# A minibinder against XisI, replacement by replacement

## The starting design

The starting design is a helical minibinder of 69 residues, modelled against the XisI protein from Cyanophyceae.

Target sequence: MDTMMFYQNTVEKILKDYAEIPYSYGDIRQYVIVDAERTHFLLFNEGWNGKKRVHGVVTHVEIRDSKLWIHFDGTEDGITDELVTAGISKENIVLAFHPPQVRQHTGYAIA

Starting binder sequence: MEEELREKYKNYSNEELREEARKILREALKEGDKEKEKIAFIVLSLAREKSGRQGDPELWFNKLVYLLQ

Folding the sequences together gives this model.
């Protein structure tokens, strides 16, 4: 399995596993959206909690320049530890939800 | 209630707040205590303020309730 396919499969599995945890309240669906090129992976919520409309992105990962760019991560614990545990080196993960000056202090890639 | 909890936990780290909130939530679910459930949510919300994490804390809490039963 090449590195691109490994990244794609790993991200998709992590996000799909999270999506399988049901919500306790409301009528809310969570699912993974992947673009045609399989470079963007979105964990997405859609539904209702009472009168409150639930609609939006929970996590957005982009595979770019042989790295995982985490643009948004609204999961409880974040997904970075799971990515590292699955065998993705910290130097190949960009915490894109931080401005670049913060990234230099995280131990992850700046870009 | 929120003001009182914010003062009580003002020196807790993000990780300490998350641990405390899970403890309170487990007790709340075991006892069927909806007031403790609200307290747990407030404490988790304080943790998210400190972490800078994005996303809707109510939805995050919603899943946590399932996981802790």
């Amino acid at each position: 399995m090449d590195t691109m396919m490994f990244y794609q499969n790993t991200v998709e599995k992590i996000l799909k596993d999270y999506a399988e945890i049901p919500y306790s309240y409301g009528d809310i669906r969570q699912y993974v959206i992947v673009d045609a090129e399989r470079t963007h992976f979105l964990l997405f919520n859609e539904g209702w909690n009472g009168k409150k409309r639930v609609h939006g992105v929970v996590t957005h990962v982009e595979i770019r320049d042989s790295k995982l760019w985490i643009h948004f991560d609204g999961t409880e614990d974040g997904i970075t530890d799971e990515l590292v545990t699955a065998g993705i080196s910290k130097e190949n993960i960009v915490l894109a939800f931080h401005p670049p000056q913060v990234r230099q202090h995280t131990g992850y890639a700046i870009a | 209630m929120e003001e009182e909890l914010r003062e009580k936990y003002k020196n807790y780290s993000n990780e300490e707040l998350r641990e405390e909130a899970r403890k309170i939530l487990r007790e709340a679910l075991k006892e069927g205590d909806k007031e403790k459930e609200k307290i747990a949510f407030i404490v988790l919300s304080l943790a998210r303020e400190k972490s800078g994490r994005q996303g809707d804390p109510e939805l995050w809490f919603n899943k946590l309730v399932y996981l802790l039963q």

All structures and binding effects described here are computed predictions, not measurements.

The binder's fourth helix lies along the target loop from I21 to Y25, where binder N62 and K63 hydrogen bond to the backbone. A second target loop, G74 to G78, carries the acidic E76 and D77, which form salt bridges with R22 and R18, respectively, in binder helix 2. The binder loop leading into helix 4 also reaches this region, through R53 and Q54.

Each candidate is made from, and compared with, the parent sequence, meaning the best design so far.

## Helix 4 and its surroundings

The first candidate replaces L with F at position 59 and is predicted to bind more weakly. In the parent sequence, this helix 4 leucine rests against target Y23 and V54. With phenylalanine the complex cannot be placed reliably, so crowding by the larger ring is only a possible explanation. Leucine stays.

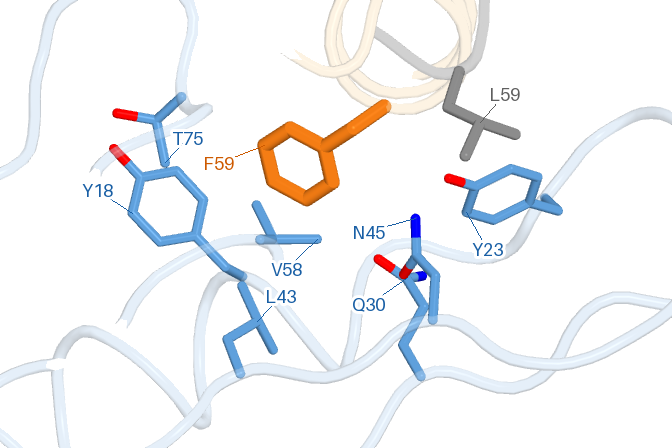
L to F at position 59, with the old side chain in gray, the new one in orange and target residues, including Y18, Y23 and Q30, in blue. Only one of the repeated predictions is pictured each time, with dashes for its possible hydrogen bonds; the text goes by what most predictions agree on, which may be fewer bonds.

Combining E to K at position 15 with L to A at position 68 gives a candidate that outperforms the parent sequence in silico. Neither position, in helices 2 and 4 respectively, holds a steady target contact before or after. Elsewhere, binder R53, W60 and L64 gain packing against target D73, T75 and E76, respectively. The benefit may be indirect and cannot be assigned to either replacement. Both are carried forward.

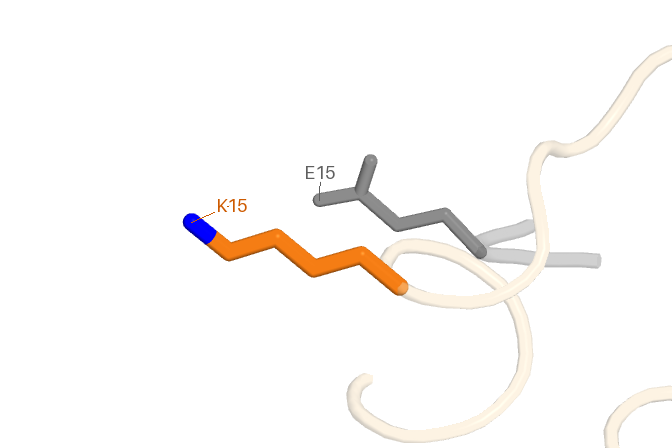
E to K at position 15, with no target residue near enough to draw.

With L to K at position 67, the design is predicted to bind much more tightly. Lysine preserves leucine's contact with target I21 and adds a salt bridge to target E76, while binder R18, R22 and L44 give up contacts with that glutamate. Lysine probably suits this mixed site because its hydrocarbon stem can cover the isoleucine while its charged tip reaches the acid. K67 joins the parent sequence.

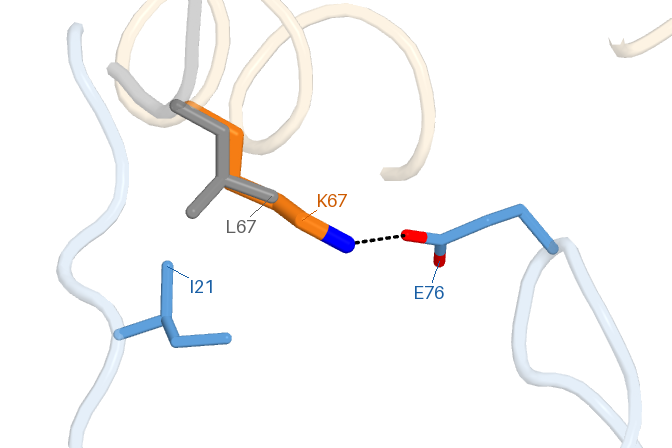
L to K at position 67, beside target I21 and E76.

The next candidate pairs Q to R at position 54 with Y to V at position 66, and scores far below the parent sequence. Arginine still touches target F72 but lacks glutamine's hydrogen bond to the D73 backbone. Valine stays against target I21 and P22 and touches S24, but the hydrogen bond from its backbone to S24 disappears. Either lost bond could matter, and neither replacement is kept.

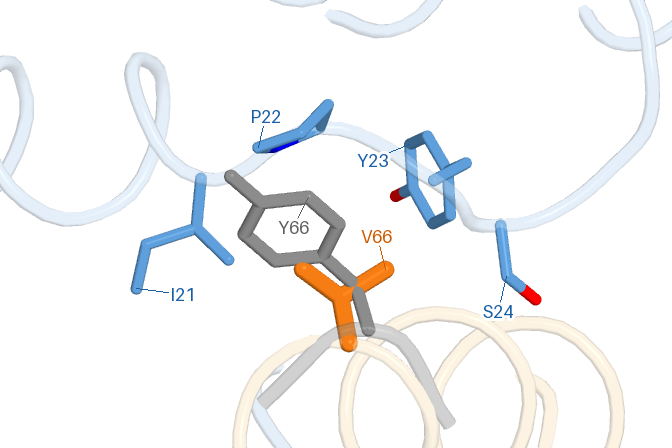
Y to V at position 66, with target I21, P22, Y23 and S24.

## Around the target's acidic loop

G to N at position 55 yields what is expected to be a much weaker binder. This loop glycine only grazes target G74, and the asparagine version has no dependable pose. Glycine fits tight spaces and allows unusual backbone angles, either of which may be needed here, though the contacts do not settle it. Glycine is retained.

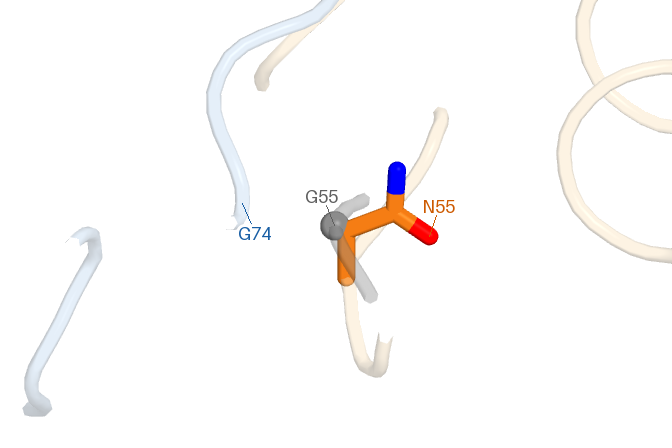
G to N at position 55, next to target G74.

A candidate carrying G to L at position 52 and W to R at position 60 underperforms by a wide margin in silico. In the parent sequence, loop residue G52 lightly brushes target F97 and H98. W60, in helix 4, lies across target G74, T75 and E76 and hydrogen bonds to the G74 backbone. No trustworthy pose emerges for the pair, so the cause is unresolved, and both are dropped.

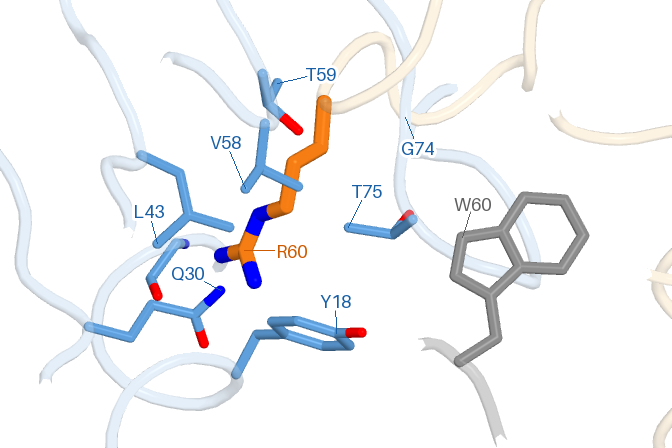
W to R at position 60, overlaid on the parent sequence's pose, with target residues including Y18, Q30, G74 and T75.

Together, W to I at position 60 and K to R at position 63 are predicted to make binding much weaker. Isoleucine loses the contact with target T75 and has no side-chain donor for the G74 hydrogen bond. Arginine keeps lysine's packing and its bond to target Q30, but not the bonds to the backbone of target Y18 and I21. Both losses plausibly contribute, and the parent sequence stands.

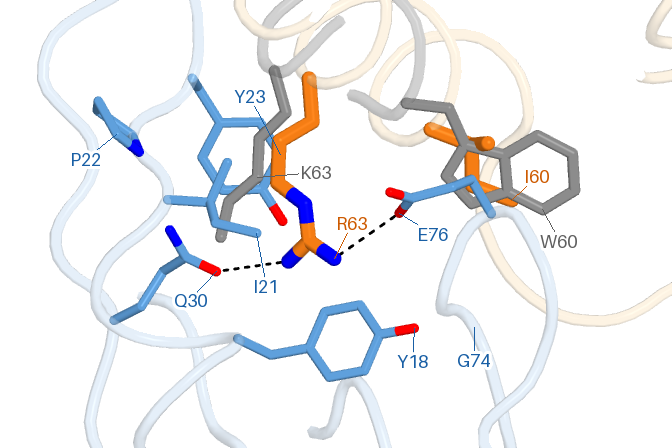
W to I at position 60 and K to R at position 63, among target residues including Y18, I21, Q30, G74 and E76.

Another candidate, R to N at position 53 with W to Q at position 60, scores far below the parent sequence. The long arginine touches target D73, G78 and F97 and bonds to the T75 and E76 backbone, whereas asparagine retains only the T75 bond. Glutamine bonds to the target backbone at G74 and T75 but no longer packs against G74. The smaller side chains may cover too little of this surface. Neither is adopted.

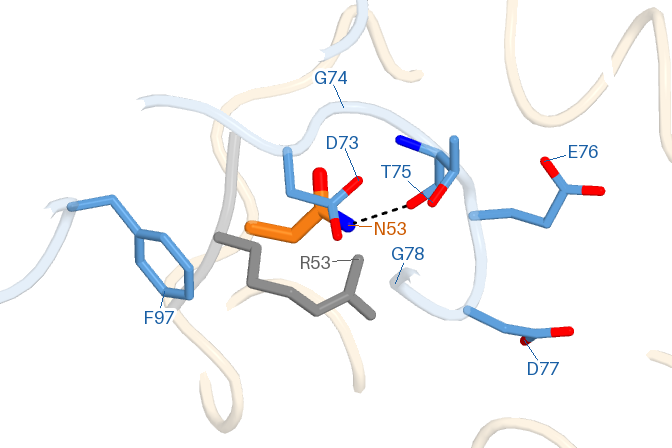
R to N at position 53, with target D73 through G78 and F97.

## Helices 2 and 3 and the residues facing F72 to G78

N to D at position 14 leaves predicted binding about the same. Neither side chain at this helix 2 position steadily touches the target, which fits the lack of effect. The parent sequence is unchanged.

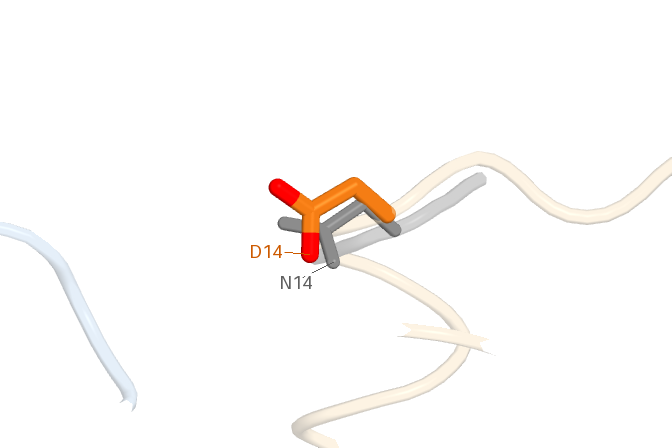
N to D at position 14, with no target residue within drawing range.

With R to K at position 22 and R to Y at position 53, the candidate is expected to be a far weaker binder. Lysine maintains the salt bridge that R22 now makes with target D77, but tyrosine holds none of R53's contacts. That points toward position 53 without isolating it. Both replacements are set aside.

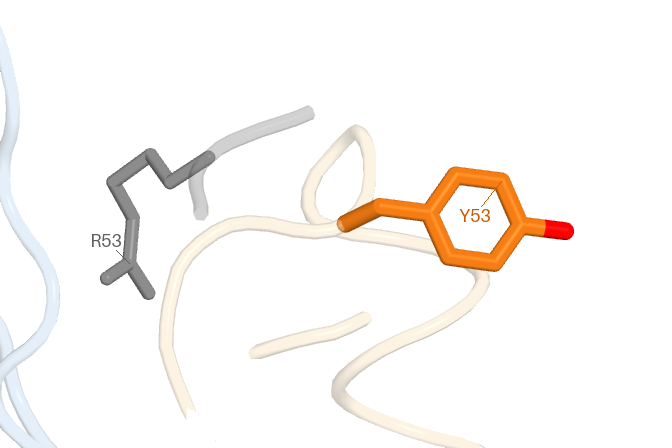
R to Y at position 53, with the earlier binder overlaid on the new pose and no target residue close enough to draw.

On its own, W to I at position 60 strongly underperforms in silico. Isoleucine touches only target E76, losing the G74 hydrogen bond and the packing against G74 and T75. New polar contacts from binder R22 and R48 apparently do not compensate. This replacement is therefore costly even with K63 intact, probably because tryptophan supplies both a broad face and a donor. W60 remains.

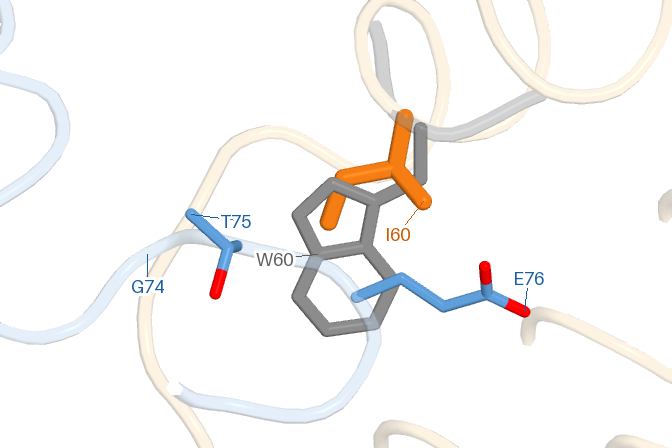
W to I at position 60, against target G74, T75 and E76.

Taken alone, R to Y at position 53 is predicted to make the design bind much more weakly. Here tyrosine does reach target D73 and F97, but the G78 contact and the bonds to the T75 and E76 backbone are gone. A ring seems a poor substitute for arginine's flexible, positively charged donor group beside an acidic loop. Arginine stays.

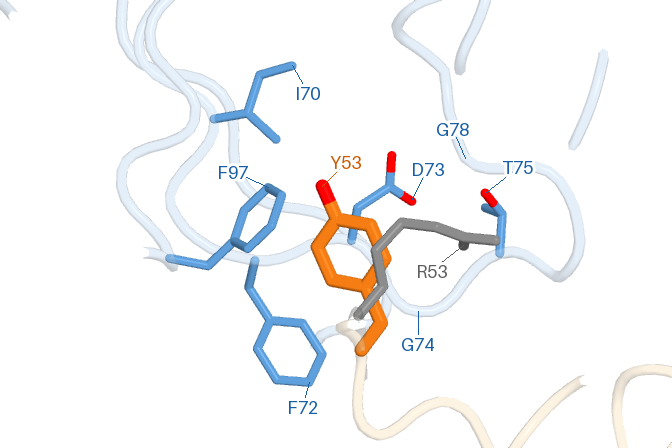
R to Y at position 53, with target residues including D73, T75, G78 and F97.

The candidate with R to N at position 18 and E to Q at position 58 scores far below the parent sequence. Binder R18 forms a salt bridge with target D77, and binder E58 forms one with target K52 while bonding to N49. Neutral amides cannot preserve those charge pairs, but without a reliable pose this explanation is tentative. Neither replacement is kept.

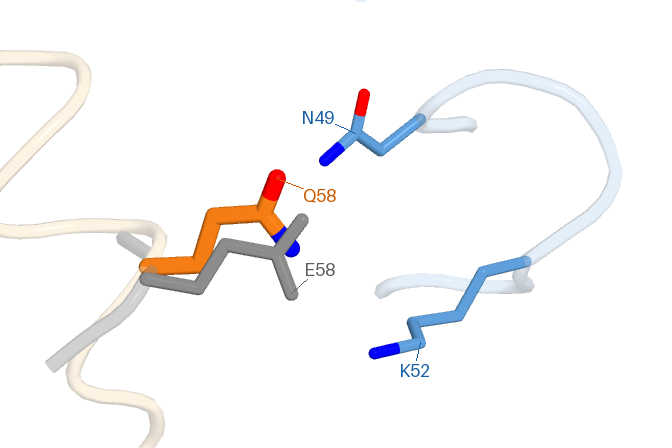
E to Q at position 58, overlaid on the parent sequence's pose, with target N49 and K52.

Pairing N to D at position 14 with F to K at position 41 gives a design predicted to bind more tightly. Neither site steadily contacts the target, before or after. Binder Q54 gains a backbone-to-backbone bond with target D73, while some contacts lapse, including the salt bridge from binder E58 to target K52. Since D14 alone made little difference, K41 in helix 3 probably contributes, alone or with D14, though the contacts do not show how. Both enter the parent sequence.

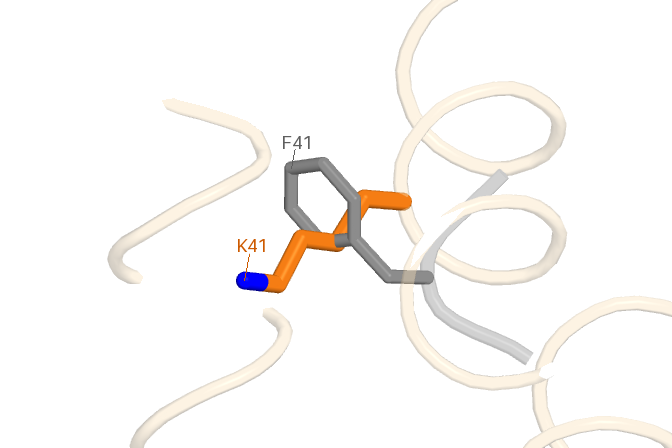
F to K at position 41, with no target residue near enough to show.

R to Y at position 18 underperforms heavily in silico. Tyrosine touches target E76 and D77 but trades the D77 salt bridge for a hydrogen bond. Binder R22 also loses its bridge to D77, and Q54 its bonds to target D73. Positive charge appears valuable here, and R18 is retained.

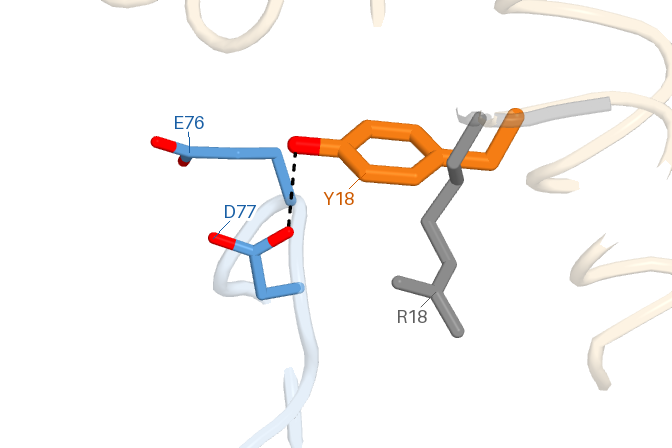
R to Y at binder position 18, beside target E76 and D77.

With Q to L at position 54, the candidate is expected to be a weaker binder. Leucine still meets target F72, and its backbone bonds to D73 and now G74. However, it loses the contact with target F97 and cannot make glutamine's side-chain bond to the D73 backbone, which may explain the decline. Glutamine stays.

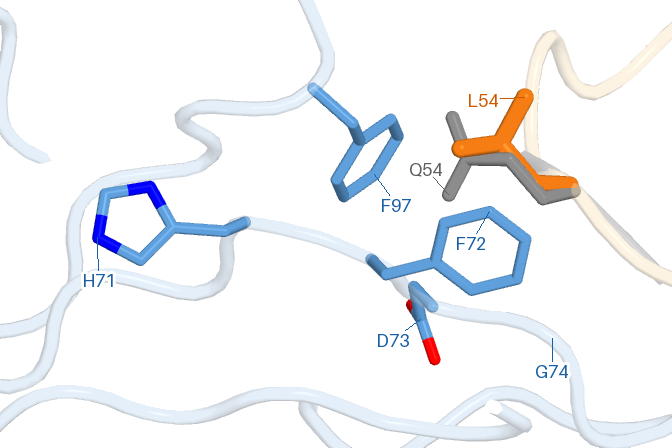
Q to L at position 54, with target H71, F72, D73, G74 and F97.

## The resulting interface

The best design carries D14, K15, K41, K67 and A68. It is predicted to bind much more tightly than the starting design, and its interface is modelled with confidence.

Final binder sequence: MEEELREKYKNYSDKELREEARKILREALKEGDKEKEKIAKIVLSLAREKSGRQGDPELWFNKLVYKAQ

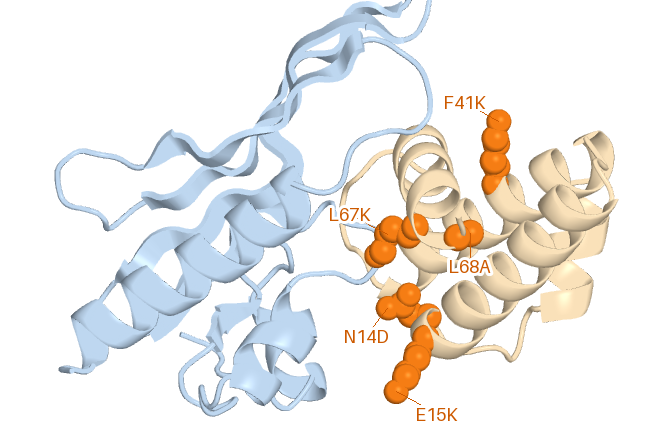
The whole final complex, with the target in pale blue, the binder in pale orange and side chains that differ from the start as orange spheres.

The predictions favor a binder that engages both target loops. Along target I21 to Y25, binder N62, K63 and Y66 supply hydrogen bonds and packing, although none is varied alone. Lysine is preferred to leucine at position 67, where it spans target I21 and E76. Around the acidic loop, the models favor arginine at binder positions 18 and 53, glutamine at 54 and tryptophan at 60, combining positive charge, broad contact and donors for the target backbone.

The predictions argue against tyrosine at 18 or 53, leucine at 54, isoleucine at 60, and enlarging G55 to asparagine or L59 to phenylalanine. Above all, they favor side chains that pack against this target while also satisfying its acidic groups and exposed backbone.